A lysine on one helix of bacterial dihydrofolate reductase stands out at this binding site: the starting binder, a helical miniprotein of 79 residues, meets it with both backbone and side chain. Beside it lies a hydrophobic patch, bordered by charged loops. All structures and outcomes here are computed, and experiments might show something different.

Target sequence: MLKAIVAYADNHVIGKDNDLIWHLPDDLKHFKRHTKGRTIIMGRKTWDSLGGRPLPNRRHIVITRTHGFLAEGAEVVHTLEDAIALAKHEEEVFVVGGAQIYELAMPFLDVLEITEVHALPEGDTYFPKWDSSVFDLVSQDNRPADEQHEYSFTFKTWMRKR

Starting binder: MSVLEELEERVERFFEENGYSEESLSRFLRFFESSVSYLSERFGREFTEREYAFLFVKAFGLLIDDDDALDRLYGVLFP

The starting binder is the first working design, and each variant is built on and compared with the working design of the moment. Changes always refer to the binder.

L62M and D67E come first. L62, in helix 3, rests against target L28, F31 and L55, while D67, in helix 4, forms a salt bridge with target K32. The pair is likely a large setback. M62 keeps the same neighbours, but E67 loses the bridge, which passes to binder D65. The longer acid may be poorly placed, though the methionine could also be responsible.

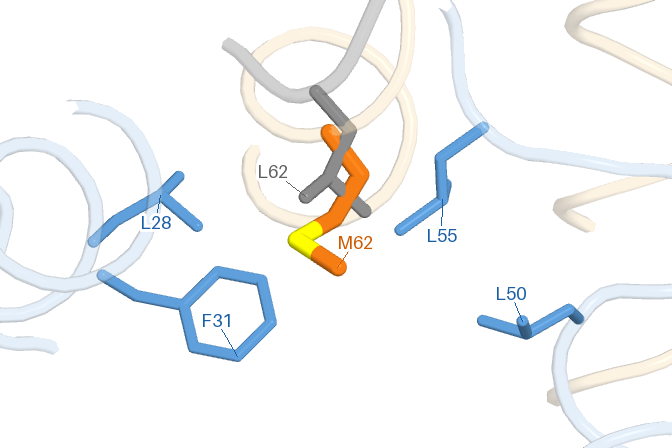
L62M beside target L28, F31, L50 and L55, with the old side chain gray, the new one orange and target residues blue. The close-ups each come from a single predicted structure, whose polar contacts are dashed; the description keeps to bonds found in a majority of the models.

F47Y and D65N alter two loop residues, one touching target L20 and the other paired with target K36. They leave the binder's predicted hold much looser. No reliable pose emerges, so the cost of neutralizing D65 can only be suspected.

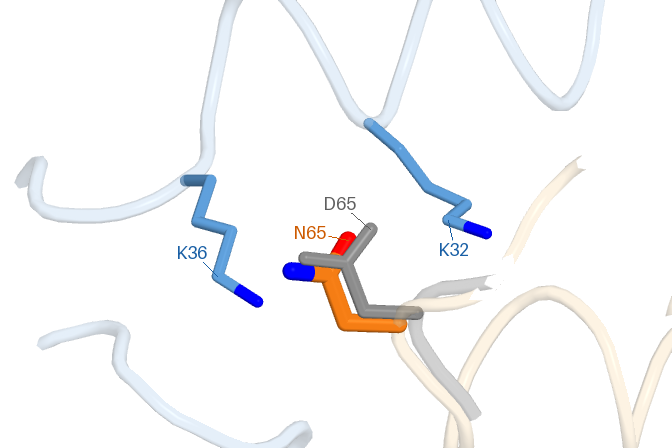
D65N with target K32 and K36.

F31R replaces a helix 2 ring lying on target L50 and L55, and G61E replaces a helix 3 glycine whose backbone hydrogen-bonds to target K32. Bearing both, the binder is expected to bind far less strongly. Its placement is uncertain, but both charges would sit near hydrophobic surface, which may be costly.

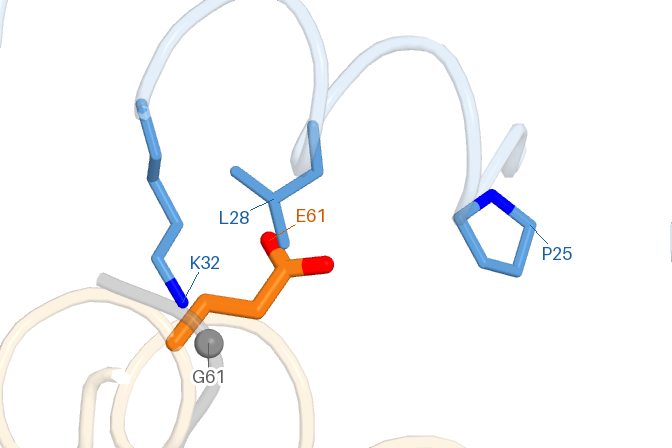
G61E near target P25, L28 and K32, with the variant overlaid on the earlier pose.

E51D, K58R, G61N and D67Y arrive together. Binder E51 touches target L20, K58 pairs with target D19, and G61 and D67 both engage target K32. The set is likely a major setback. Without a dependable model of the complex, no single cause can be identified.

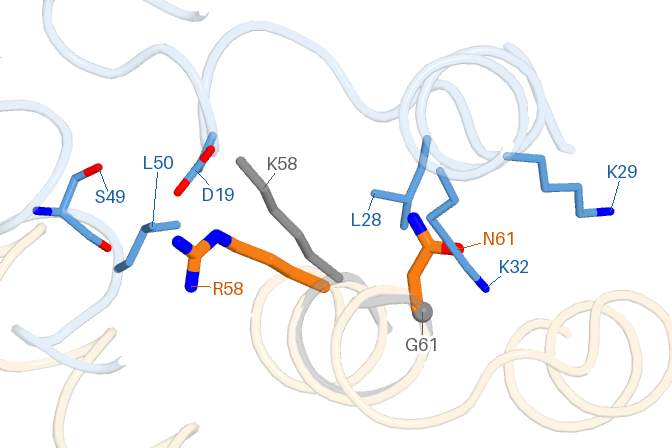
K58R and G61N near target D19, L28, K29, K32, S49 and L50, overlaid on the earlier pose.

Y38K removes a helix 2 tyrosine that covers target D48 and S49 and hydrogen-bonds to the backbone of target K45. L62I reshapes the leucine on the hydrophobic patch. The modelled hold is far looser, with no trustworthy pose. Lysine may be a poor substitute for the flat ring, and isoleucine's branching may fit badly.

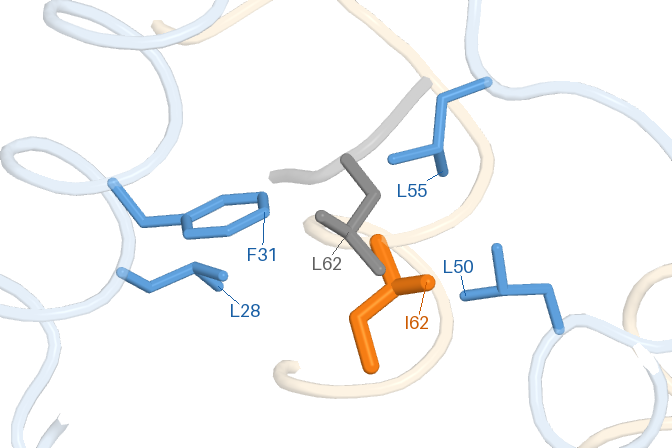
L62I with target L28, F31, L50 and L55.

F47I, K58I, G61E and Y74G change residues that meet target L20, D19, K32 and H23, respectively. With all four, the binder is predicted to bind much less strongly. The pose is unresolved, although losing two aromatic rings plausibly removes useful packing.

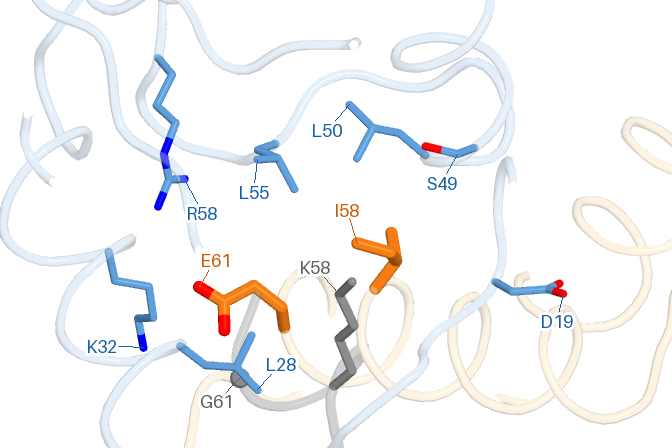
G61E and K58I among target D19, L28, K32, S49, L50, L55 and R58.

F54H alters a helix 3 ring against target H23, and D67Q neutralizes the aspartate paired with target K32. This is likely a large step backward. The model cannot place the binder with confidence, but glutamine cannot form a salt bridge, which may contribute.

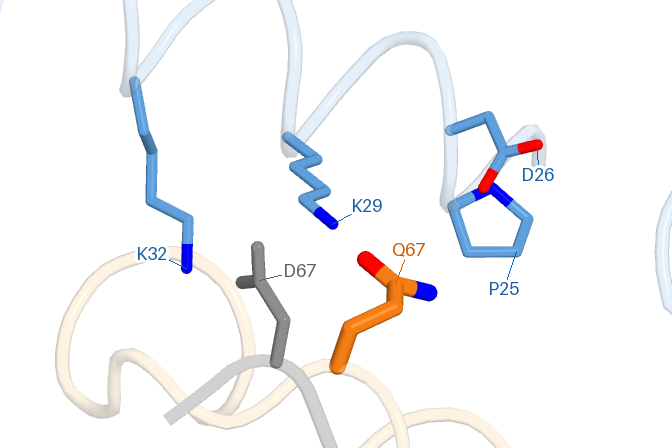
D67Q near target P25, D26, K29 and K32.

F31M and L39R both fall in helix 2, where F31 contacts target L50 and L55 and L39 only grazes target D19. They leave the predicted hold tighter, and the variant becomes the working design. M31 stays on target L50. R39 forms a salt bridge with target D19, touches L20 and hydrogen-bonds to the backbone of S49. Arginine's reach probably suits this polar edge, though its effect is not isolated.

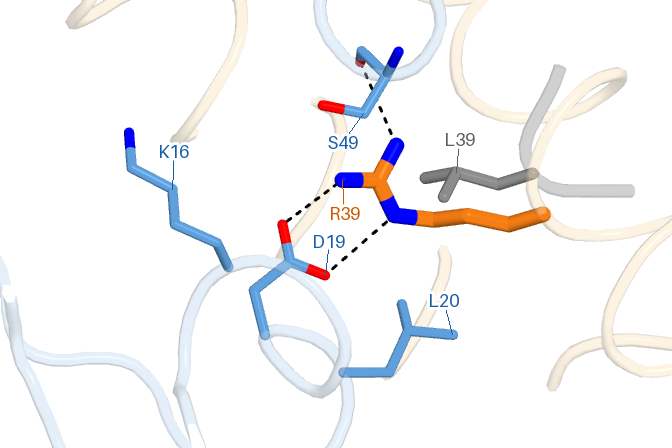
L39R with target K16, D19, L20 and S49.

R30D reverses a helix 2 charge that sits near target R53, and Y74H shrinks a helix 4 ring touching target H23, P25 and Q148. Bearing these, the binder is expected to bind more strongly, and both carry forward. D30 turns a likely repulsion into a salt bridge, while H74 adds a hydrogen bond to target H23 and still touches Q148. Either could explain the gain.

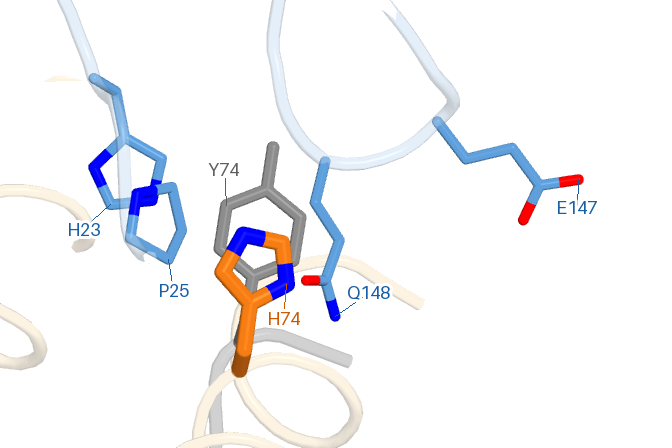
Y74H with target H23, P25, E147 and Q148.

L55R replaces a helix 3 leucine on target L20, and D67E again lengthens the partner of target K32. The combination is likely a severe setback. R55 pairs with target D19 and E67 with target R33, but both give up those earlier partners, and binder F47 and E51 also leave L20. New salt bridges apparently do not make up for what is lost.

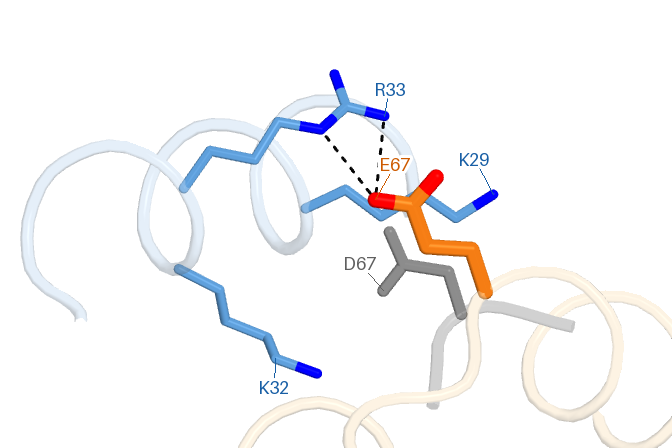
D67E with target K29, K32 and R33.

G61L and D65L put leucines in place of the glycine bonded to target K32 and the aspartate paired with target K36. They leave the computed hold much looser. L61 reaches target L28 and K29, and L65 leans on K32, but both polar links disappear and binder L62 loses target L28. Bulk at 61 may displace its neighbour.

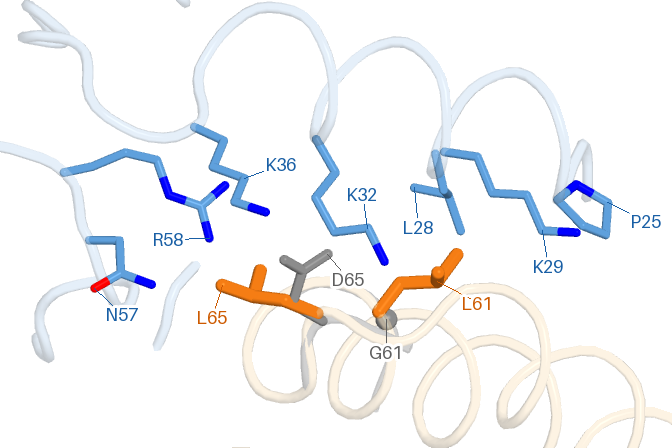
D65L and G61L near target P25, L28, K29, K32, K36, N57 and R58.

S34G trims a helix 2 serine touching target G51, and F54R replaces the ring on target H23. With both, the binder is predicted to bind more strongly, making this the working design. G34 makes little contact. R54 still lies against target H23, and adds a hydrogen bond to the backbone of L20 and a salt bridge with E150. Its long stem and charged tip seem to suit this mixed surface.

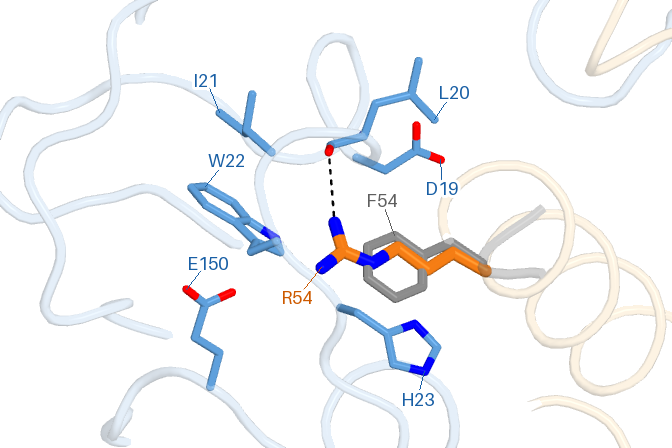
F54R with target D19, L20, I21, W22, H23 and E150.

R42P, F43Y, L55F and D67Q follow. Binder R42 currently pairs with target D124, F43 and L55 touch target L20, and D67 pairs with target K32. The set is likely a large setback. P42 and Y43 make no lasting contact, F55 stays on L20, and Q67 loses the bridge. Binder R39 also loses its bond to target S49, perhaps because proline distorts helix 2.

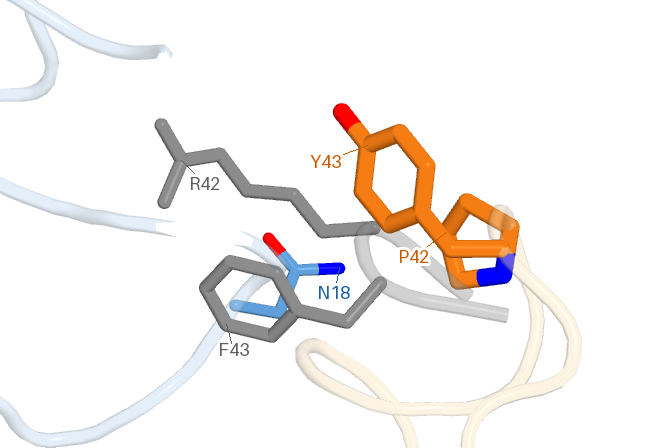
R42P and F43Y near target N18, with the old binder overlaid on the new pose.

E51I changes a helix 3 glutamate against target L20, and F78S removes a ring near the binder's C terminus that touches target H23. They leave the predicted hold looser. I51 only brushes target N18 and L20, and S78 has no stable partner, so reduced packing is a plausible cause.

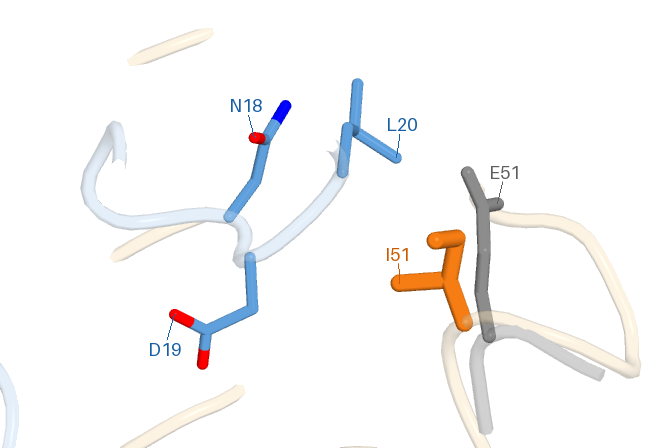
E51I with target N18, D19 and L20.

S35M, K58M, G61A and L62Y surround the hydrophobic patch. Binder S35 grazes target S49 and G51, K58 pairs with target D19, G61 bonds to target K32, and L62 rests on target L28, F31 and L55. Bearing all four, the binder is expected to bind more strongly, and they join the working design. M35 reaches target L50, M58 and A61 meet L28, and Y62 spans F31, L50 and L55. Fuller coverage of the patch seems to outweigh the lost polar links, though no one change can be credited.

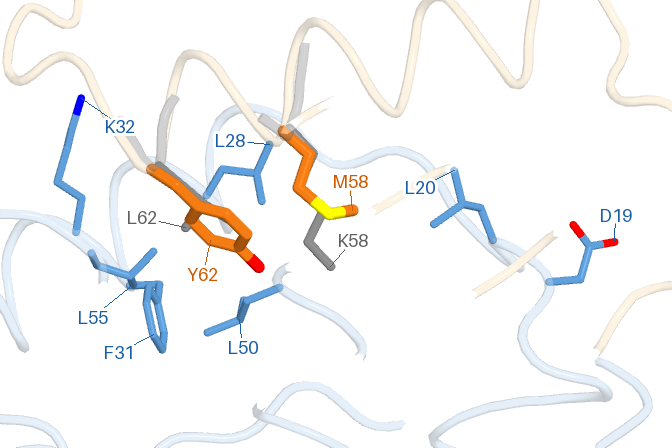
L62Y and K58M among target D19, L20, L28, F31, K32, L50 and L55.

Y38R replaces the ring over target D48 and S49, and D67A removes an acid now bridging target K32 and R33. The pair is likely a major setback. R38 pairs with target D48 but brings its charge close to target R53, and A67 keeps only its contact with target K29. Both the repulsion and the missing bridges may matter.

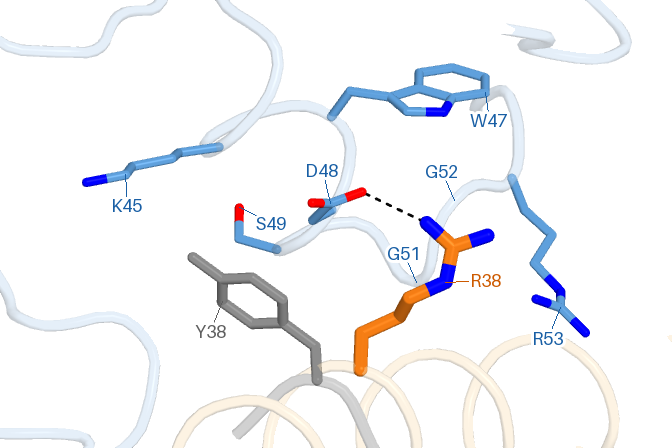
Y38R with target K45, W47, D48, S49, G51, G52 and R53.

R50K changes a helix 3 residue with no persistent target contact, and F78L changes the ring on target H23. They leave the modelled hold about as it was, so the working design stands. K50 remains unengaged and L78 still touches H23, suggesting that leucine can do the ring's job. Binder R54 loses its bond to the backbone of target L20 with little apparent net cost.

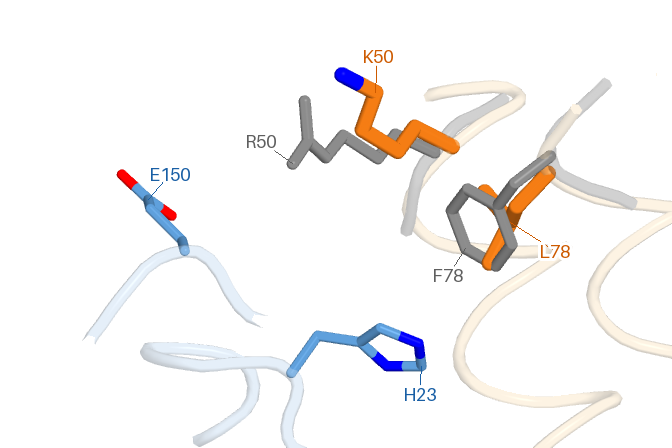
F78L and R50K with target H23 and E150.

A61E enlarges the alanine on target L28, and D66Q neutralizes a loop residue that only skims target K32. With these, the binder is predicted to bind less strongly. E61 gains a salt bridge and a backbone hydrogen bond with K32, while binder D67 loses its bridge to that lysine. The two acids may be competing for one partner.

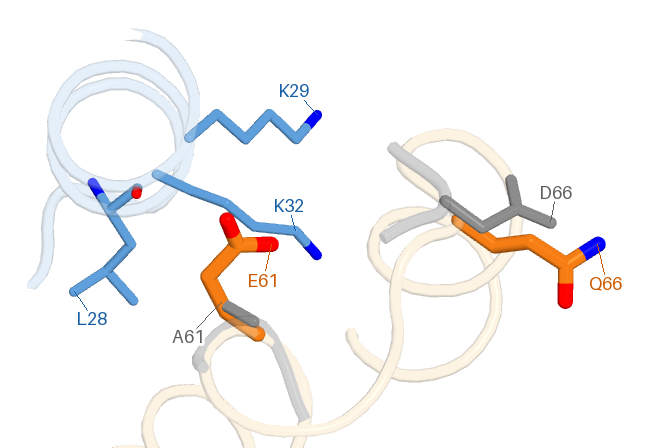
A61E and D66Q with target L28, K29 and K32.

The best design overall carries R30D, F31M, S34G, S35M, L39R, F54R, K58M, G61A, L62Y and Y74H. It is predicted to bind far better than the starting binder, and its interface is modelled with confidence.

Final binder: MSVLEELEERVERFFEENGYSEESLSRFLDMFEGMVSYRSERFGREFTEREYARLFVMAFAYLIDDDDALDRLHGVLFP

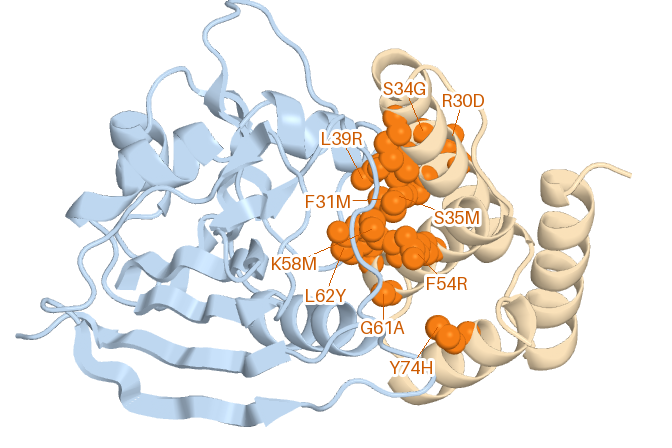
The final complex, with the target pale blue, the binder pale orange and side chains that differ from the start as orange spheres.

The predictions favor a binder that covers target L28, F31, L50 and L55 with uncharged side chains: methionine at binder positions 35 and 58, tyrosine at 62 and a small alanine at 61. Binder L55 on target L20 and Y38 over target D48 and S49 extend that packing.

Around the patch, they favor acids facing the target's basic residues, with binder D30 at target R53, D65 at K36, D71 at K29, and D67 at K32 and R33. Every variant that replaces D67 is predicted to be far worse, although each also carries other changes. Along the target's loops, binder R39 and R54 supply hydrogen bonds to the backbone, H74 bonds to target H23, and position 78 accepts phenylalanine or leucine.

The patterns to avoid, as far as combined changes can show, are anything larger than alanine at 61, positive charge at 38 or 55, loss of the acid at 65, and new salt bridges that displace existing contacts.